Side-chain requirements for a nanobody against an MmcB family protein

A protein surface that mixes charged side chains with exposed nonpolar groups sets a binder two tasks at once. It must cover the nonpolar parts closely, and it must offer partners to any polar groups it takes away from water. The site studied here, on an MmcB family DNA repair protein from Pseudomonadota, is such a surface, formed from helices, strands and the loops between them. The binder is a nanobody. All structures and binding outcomes described here are computed, not measured.

The target sequence is: MTAMPLSRPDITALLARGVTRMLSEHGLAPILEVPLANGRRADVMAITASGEIWIVETKSCEADYSCDAKWPEYVEFCDRFFFGVTEEFPRELIPEDAGLIVADGFGGAILRESPLRPLVGARRKAVTLLFARLAALRLTQL

The starting nanobody is: QVQLQESGGGLVQAGGSLRLSCAASGSISSIKRGGWYRQAPGKQREFVAISMRKTTSYAGSVKGRFTISRDNAKNTVYLQMNSLEPEDTAVYYCNVGIDYERYWGQGTQVTVSA

Co-folded model of the target and the binder:
Amino acid sequence: MTAMPLSRPDITALLARGVTRMLSEHGLAPILEVPLANGRRADVMAITASGEIWIVETKSCEADYSCDAKWPEYVEFCDRFFFGVTEEFPRELIPEDAGLIVADGFGGAILRESPLRPLVGARRKAVTLLFARLAALRLTQL
Amino acid sequence: QVQLQESGGGLVQAGGSLRLSCAASGSISSIKRGGWYRQAPGKQREFVAISMRKTTSYAGSVKGRFTISRDNAKNTVYLQMNSLEPEDTAVYYCNVGIDYERYWGQGTQVTVSA
Repeated sequence: MTAMPLSRPDITALLARGVTRMLSEHGLAPILEVPLANGRRADVMAITASGEIWIVETKSCEADYSCDAKWPEYVEFCDRFFFGVTEEFPRELIPEDAGLIVADGFGGAILRESPLRPLVGARRKAVTLLFARLAALRLTQL
Repeated sequence: QVQLQESGGGLVQAGGSLRLSCAASGSISSIKRGGWYRQAPGKQREFVAISMRKTTSYAGSVKGRFTISRDNAKNTVYLQMNSLEPEDTAVYYCNVGIDYERYWGQGTQVTVSA
């Protein structure tokens, strides 16, 4: 067995790390890889101090210039939706009605704010509970 | 060991300007990312500005008034703050990225009087 010698340069992992760092610096609490009720998995989900839910889906430009046409399926589970991309990613591929975050392994920046699409009460309760339970279970698996 | 030295804070009247500096020492590698954050008493630390390799971005509350810049030869990040308002009063922290690590400064006080 050979160890992966440069796991830190993995662009996908560095992008996720930069997004979570940026979200934390903006006062949100992020978690990674959140399974959603519709069968999709959010790359990053975060909650603000006031309970606003954000989803960030990361896109690398190394081999893929297309944007996932299924991104509206994530919008049902968040108040704001962003794509998170590297600085090299062709930004014109990102839908204009989604938020845009640029990130690297050190952090990131919001280049375009997401429109606010408030979660309705029942869905907000369900997503908030999902977030809290997932975070708690992952924390106690030490 | 990387050390950060922040300077340039102080007391200024509303409408005035200050320039903050954050110099990194103890590393051969240059700064890859510079950032500024601030924390007012009783509030959470908030984002102010970031300079990445290709990208610069600002919090909405400071856009048009503050400018972040870097001088890689001096391993220093700057924040030029113009048109200061009392609401800008806070401790300002620099944050830099070097060699895949992040480093925080100790903070410098900026006080804007009416």

Residues are numbered sequentially along each chain, not by an antibody convention. Each trial mutates the parent sequence, meaning the best design so far, and is judged against it. Only mutations that improve on the parent are carried forward.

The first trial changes K to F at position 54 and S to M at position 57, both in CDR2. The binder's K54 rests on target E87 and forms a backbone hydrogen bond with it, while S57 only grazes target A109 and I110. Adding these mutations should make binding far weaker. The model cannot place the variant reliably, so there are no new contacts to examine, and neither mutation can be blamed alone.

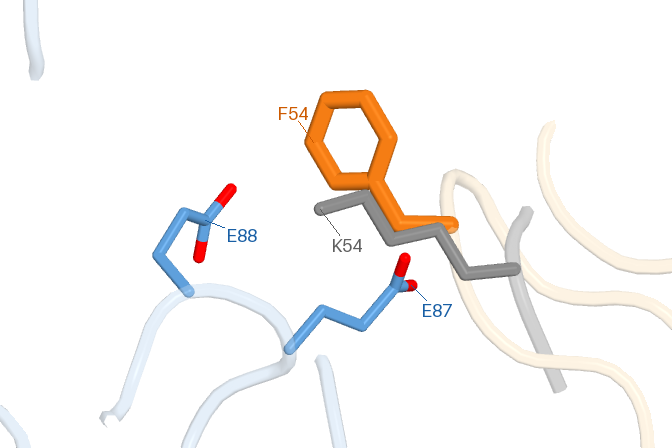
K to F at position 54 near target E87 and E88, with the old side chain in gray, the new one in orange and target residues in blue. The close-ups each come from a single predicted structure, whose polar contacts are dashed; the discussion ignores those that don't recur across predictions.

Trial 2 changes G to W at position 97 in CDR3, where the glycine makes only slight contact with target F106. Should this mutation be adopted, the target is predicted to be held more weakly. The binder's W97 and Y100 now lie against F106, but its K32 no longer does. The large ring may disturb the existing packing more than it adds to it.

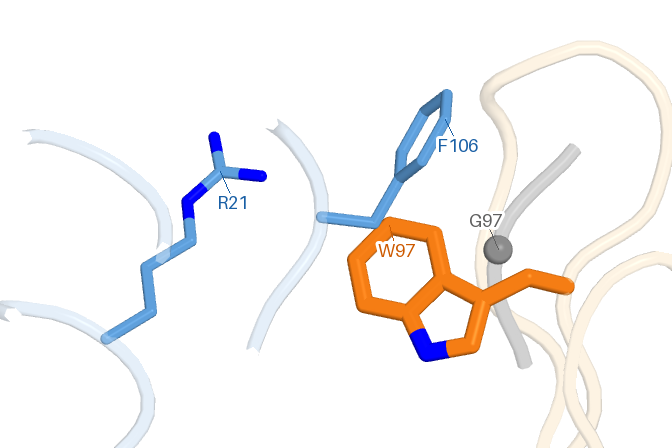
G to W at position 97, with target R21 and F106.

Trial 3 combines T to R at position 55 in CDR2 with D to L at position 99 in CDR3. The binder's T55 hydrogen bonds to target E87 and R91 and sits against V102, whereas D99 merely brushes target F106. Given this pair, the model expects greatly diminished binding, and it yields no dependable complex. The threonine is the likelier loss, since arginine removes a compact hydrogen-bonding group and brings a positive charge toward R91.

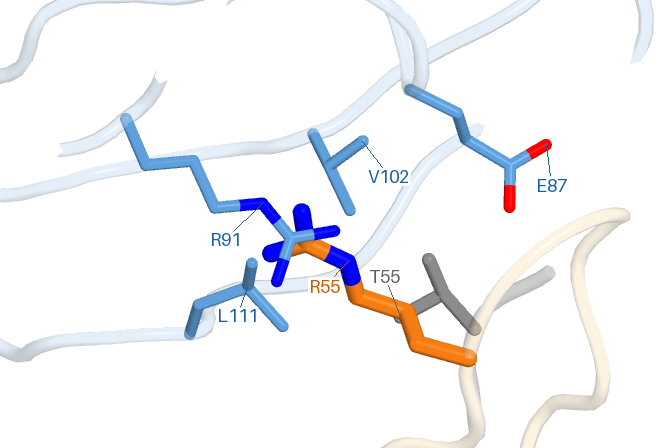
T to R at position 55, laid onto the earlier design's pose, with target E87, R91, V102 and L111.

In trial 4, the mutations are M to Y at position 52 and K to R at position 54. The binder's M52, in CDR2, nestles among target E87, V102, A103, D104 and G108, and K54 lies on E87. Predicted affinity falls far below that of the parent sequence, and the binding geometry becomes uncertain. A rigid tyrosine may not fit a space that the flexible methionine can follow.

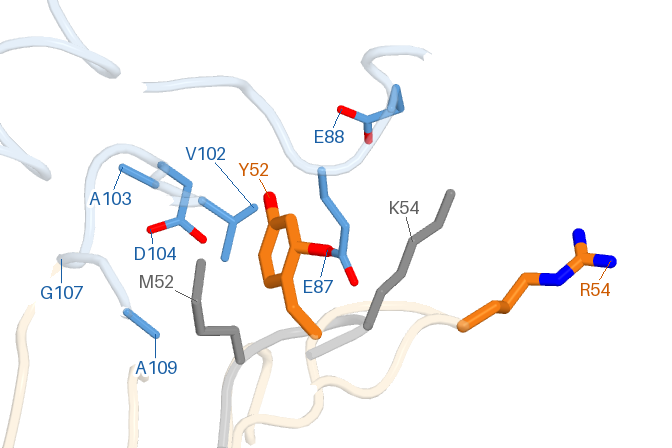
M to Y at position 52 and K to R at position 54, with target residues including E87, E88, V102, A103 and D104.

Trial 5 takes K to R at position 54 alone, again replacing the lysine that lies on target E87. If the binder is given this mutation, it will likely bind no differently. R54 keeps the backbone hydrogen bond and packing with E87 and adds a salt bridge to target E88, perhaps too exposed to water to be worth much. This neutral result points to the tyrosine as the problem in trial 4.

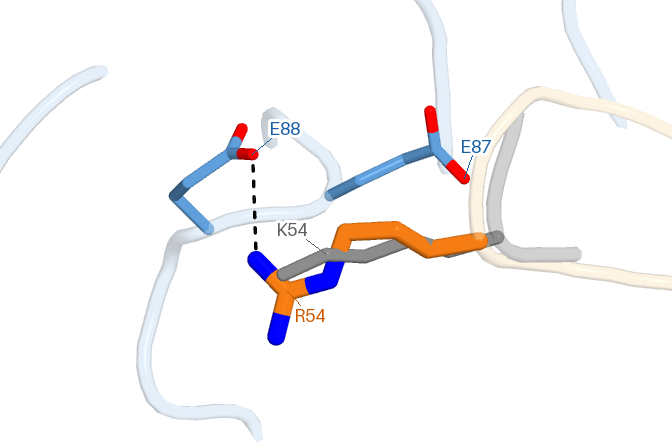
K to R at position 54, with target E87 and E88.

Trial 6 pairs S to M at position 57 with R to E at position 102. The binder's S57 skims target A109 and I110. Its R102, in CDR3, forms a salt bridge with target E25 and lies against F106 and the like-charged R21. Adding the pair should make binding weaker. M57 reaches target A109 and L111, while E102 pairs with R21 but now sits close to the like-charged E25. The binder's R33 also loses target G107, and its F47 loses H26. Charge reversal seems to exchange one repulsion for another while giving up packing, although its effect is not isolated.

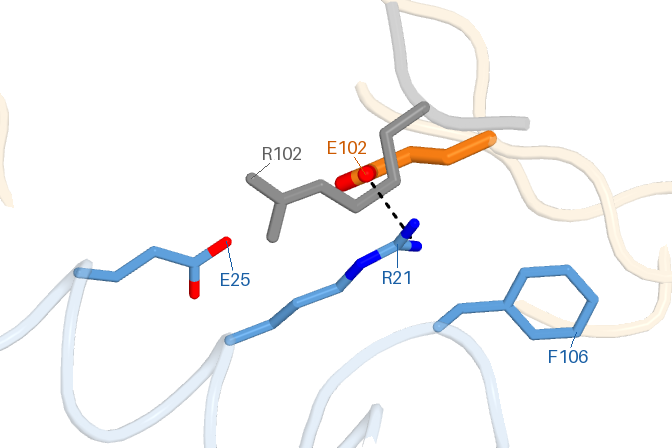
R to E at position 102, with target R21, E25 and F106.

Trial 7 changes K to G at position 32 in CDR1, together with K to R at position 54. These lysines rest on target F106 and E87, respectively. Should both mutations be adopted, the target is expected to be held about equally tightly. G32 retains little contact with F106, the binder's R33 leaves target G107, and R54 again bridges to E88. Since the arginine alone is neutral, the K32 side chain appears to contribute little.

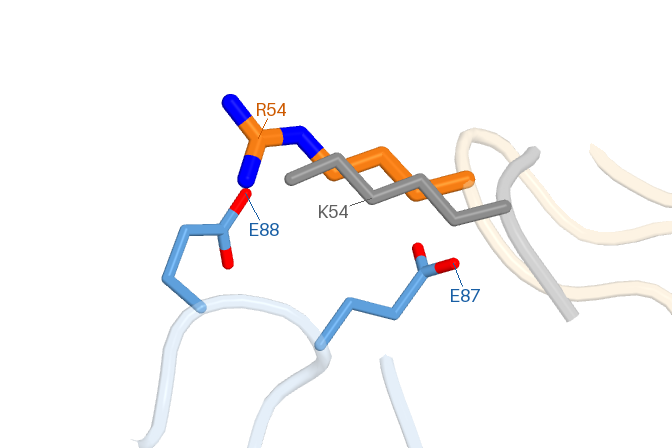
K to R at position 54, with target E87 and E88.

Trial 8 changes T to F at position 55, replacing the binder residue that hydrogen bonds to target E87 and R91 and touches V102. Given this mutation, the model expects much poorer binding and finds no credible arrangement of the two proteins. The loss here belongs to position 55 alone. Together with trial 3, it suggests that this spot needs a small polar side chain and has little room for a large one.

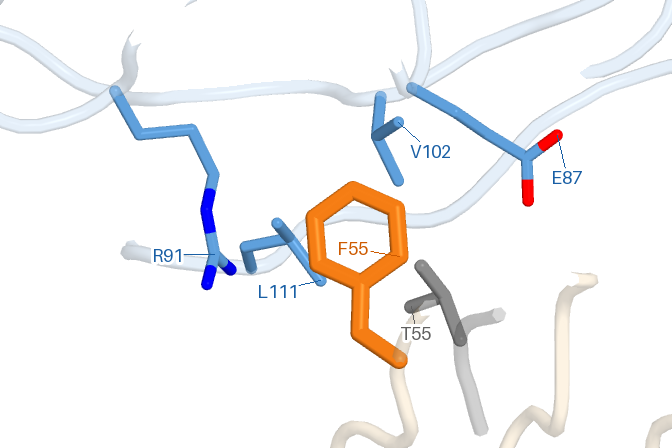
T to F at position 55, with target E87, R91, V102 and L111.

In trial 9, the mutation is D to E at position 99, where the binder's aspartate is only marginally in contact with target F106. Predicted affinity stays at about the level of the parent sequence. E99 is just as peripheral, so lengthening the side chain while keeping its charge seems to offer the target nothing new.

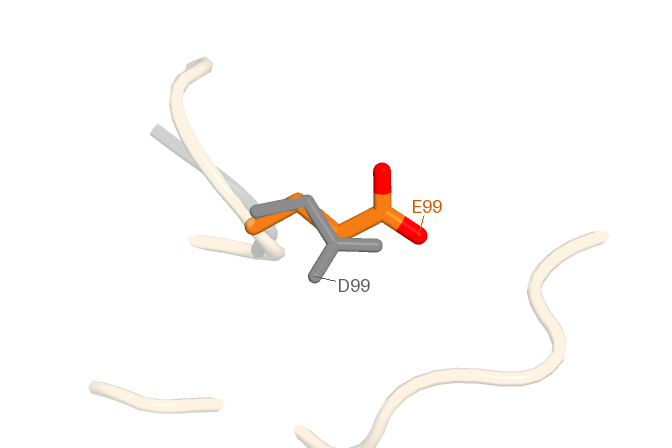
D to E at position 99, with no target residue close enough to be drawn.

Trial 10 combines M to I at position 52 with R to Y at position 53. The binder's M52 lies against target E87 and the strand around A103, and its R53 forms a salt bridge with target E88. If the binder is given both mutations, it will likely bind far worse. No trustworthy complex emerges. Branched isoleucine may fit poorly where methionine lay, and tyrosine cannot form the salt bridge, but the two effects cannot be separated.

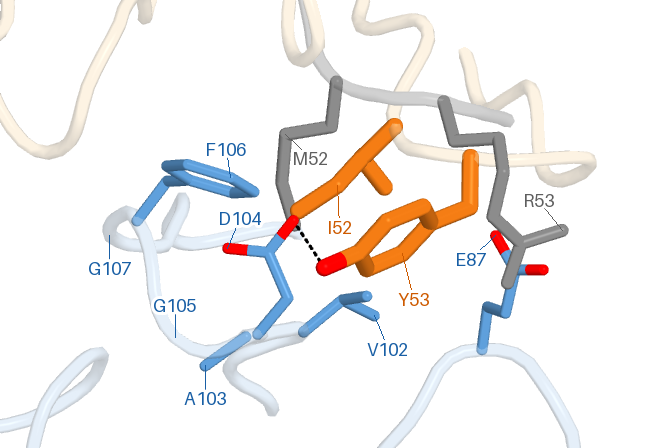
M to I at position 52 and R to Y at position 53, with target residues including E87, V102, A103 and D104.

Trial 11 changes Y to W at position 100 and R to W at position 102. The binder's Y100, in CDR3, rests on target L14, while R102 contacts target R21 and F106 and pairs with E25. Adding these mutations should make binding weaker. W100 keeps L14 and gains G105 and F106, and W102 lies against E25 and F106, hydrogen bonding to the backbone of the latter. The wider contact may not repay the lost salt bridge to E25, a loss shared with trial 6.

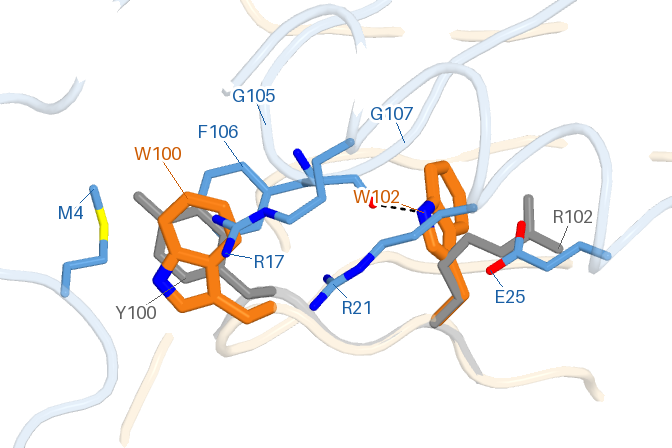
Y to W at position 100 and R to W at position 102, with the old binder laid onto the new pose and target residues including R21, E25, G105 and F106.

Trial 12 changes R to N at position 33 in CDR1. The binder's arginine forms a salt bridge with target E25 and lies over F106 and G107. Should this mutation be adopted, the target is predicted to be held far more tightly. N33 hydrogen bonds to target D104 and sits against D104 and F106, and the binder's R53 gains a backbone hydrogen bond to E87. A shorter polar side chain probably lets the nanobody settle more comfortably against this strand and loop, outweighing the lost salt bridge. This variant becomes the parent sequence.

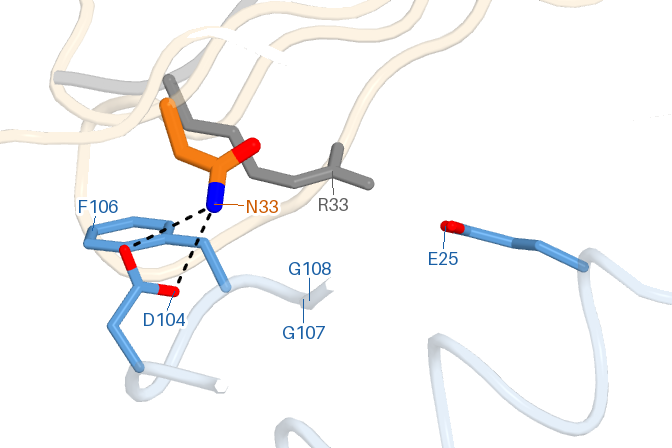
R to N at position 33, with target E25, D104, F106, G107 and G108.

Trial 13 pairs S to A at position 57 with N to Y at position 95 in CDR3. The binder's S57 lightly touches target A109, I110 and L111, and N95 is at the edge of contact with target E25. Given these mutations, the model expects improved binding, and both are carried forward. A57 only grazes A109 and L111, and Y95 only grazes F106, so their own contacts do not explain the gain. It may arise indirectly, since in the binder's framework Y37 now meets target H26 and R45 forms a salt bridge with E25.

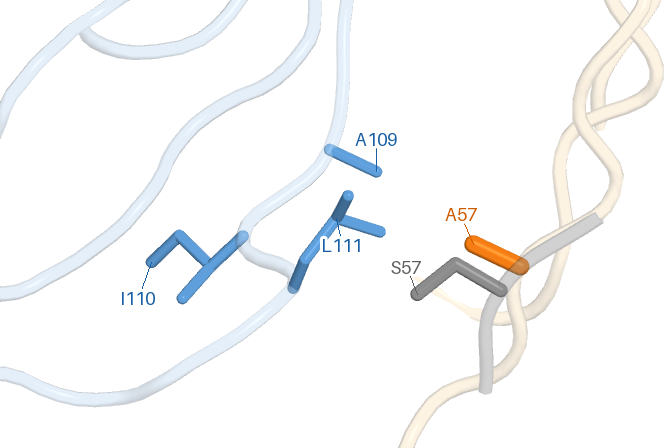
S to A at position 57, with target A109, I110 and L111.

In trial 14, the mutations are N to H at position 33 and A to W at position 57. The binder's N33 hydrogen bonds to target D104 and touches F106, while A57 scarcely reaches target A109 and L111. Predicted affinity rises above that of the parent sequence, which this variant replaces. H33 keeps the hydrogen bond and lies against D104, F106 and G107. W57 covers A109 and L111 and hydrogen bonds to the backbone of target I110, as suits a broad nonpolar ring bearing an NH group. The binder's F47 loses target H26. Either mutation, or both, could account for the gain.

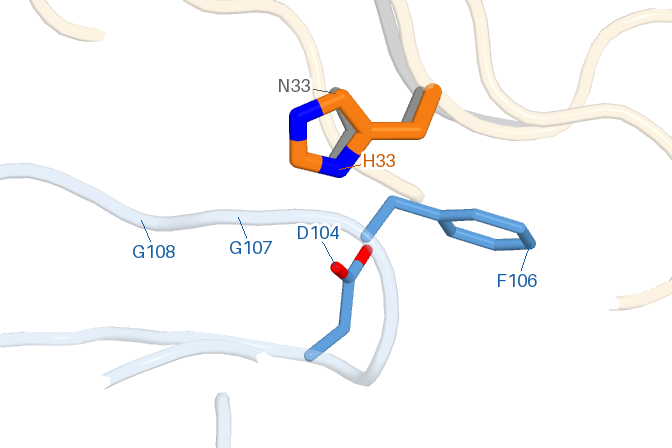
N to H at position 33, with target D104, F106, G107 and G108.

Trial 15 changes K to Y at position 54 and D to Q at position 99, where the binder's lysine lies on target E87 and its aspartate brushes F106. If the binder is given this pair, it will likely bind about as well as before. Y54 keeps the backbone hydrogen bond and rests on E87 and E88, the binder's R53 loses its salt bridge to E88, and Q99 stays peripheral. Position 54 can therefore accept a ring, at least in this parent, which leaves the result of trial 1 without a simple explanation.

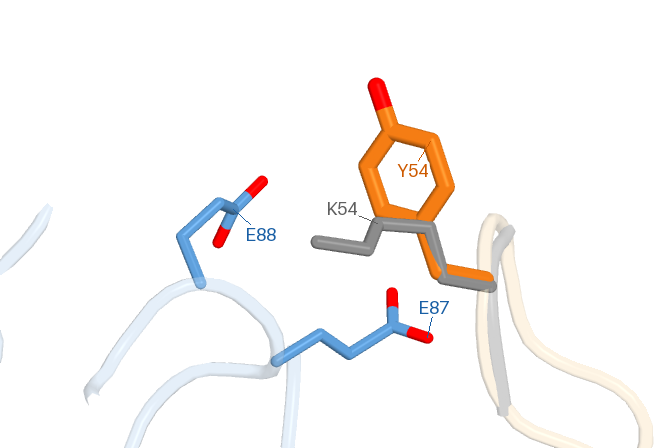
K to Y at position 54, with target E87 and E88.

Trial 16 changes H to N at position 33 and W to S at position 57. The binder's H33 engages target D104, F106 and G107, and W57 lies along target A109 to L111. Adding these mutations should make binding weaker. N33 retains the hydrogen bond to D104 but packs less widely, and S57 gives up both the close packing and the bond to I110. Although the binder's F47 regains target H26, the result agrees with trial 14 in favoring the two rings as a pair.

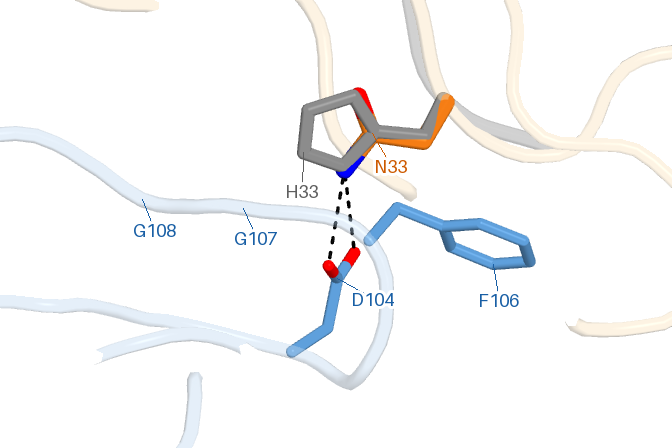
H to N at position 33, with target D104, F106, G107 and G108.

Trial 17 changes H to Y at position 33, replacing the binder residue that hydrogen bonds to target D104 and lies against F106 and G107. Should this mutation be adopted, the target is expected to be held far more weakly. Y33 keeps only F106, and the nanobody shifts. Its Y37 and R45 lose their hold on the target helix carrying E25 and H26, despite new contacts elsewhere from F47, K54 and W57. Tyrosine is probably too long to bond with D104 from this position.

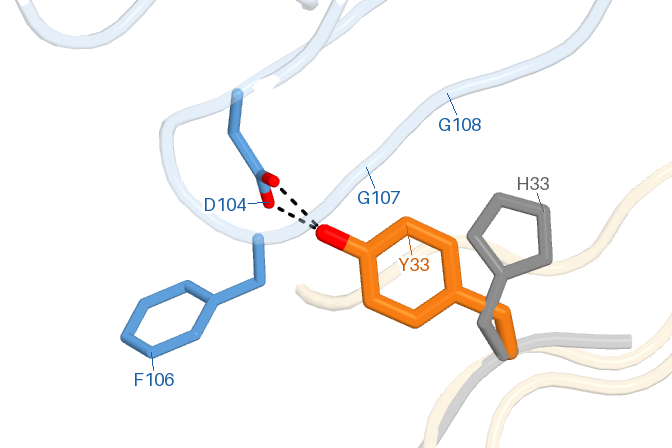
H to Y at position 33, with the old binder laid onto the new pose and target D104, F106, G107 and G108.

The best design overall is that of trial 14. It differs from the start by R to H at position 33, S to W at position 57 and N to Y at position 95. It is predicted to bind far better than the starting nanobody, and its interface is modelled with confidence.

Its sequence is: QVQLQESGGGLVQAGGSLRLSCAASGSISSIKHGGWYRQAPGKQREFVAISMRKTTWYAGSVKGRFTISRDNAKNTVYLQMNSLEPEDTAVYYCYVGIDYERYWGQGTQVTVSA

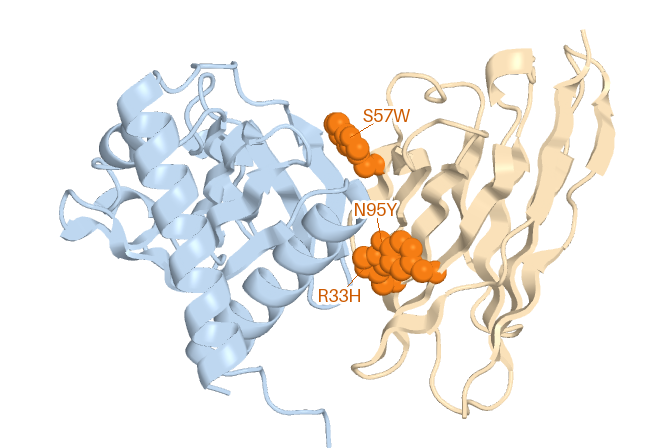
The whole final complex, with the target in pale blue, the binder in pale orange and the side chains that differ from the start as orange spheres.

The predictions favor a binder that fits closely along the target's strands and loop from V102 to L111. At binder position 33 they favor a compact side chain, asparagine or histidine, that hydrogen bonds to target D104, and they disfavor the longer arginine and tyrosine. Alongside H33, they favor tryptophan at position 57 to cover target A109 and L111 and bond to the backbone of I110. In CDR2, the small polar T55 should stay to engage target E87 and R91, and the flexible M52 is best left in place. Against the target's helix, the binder's R102 and R45 supply positive partners for E25, with Y37 beside E25 and H26. Y95 accompanies the gain there, though its own role is unproven.

Positions 32, 54 and 99 appear more forgiving, but no change there yields a predicted gain. The changes to avoid are bulk at positions 55 and 97 and, on the evidence of paired mutations, a ring or branch at 52 and loss of the positive charge at 102. An extra salt bridge or aromatic contact is not enough in itself, and the predictions favor side chains whose length and polar groups suit the particular place they occupy.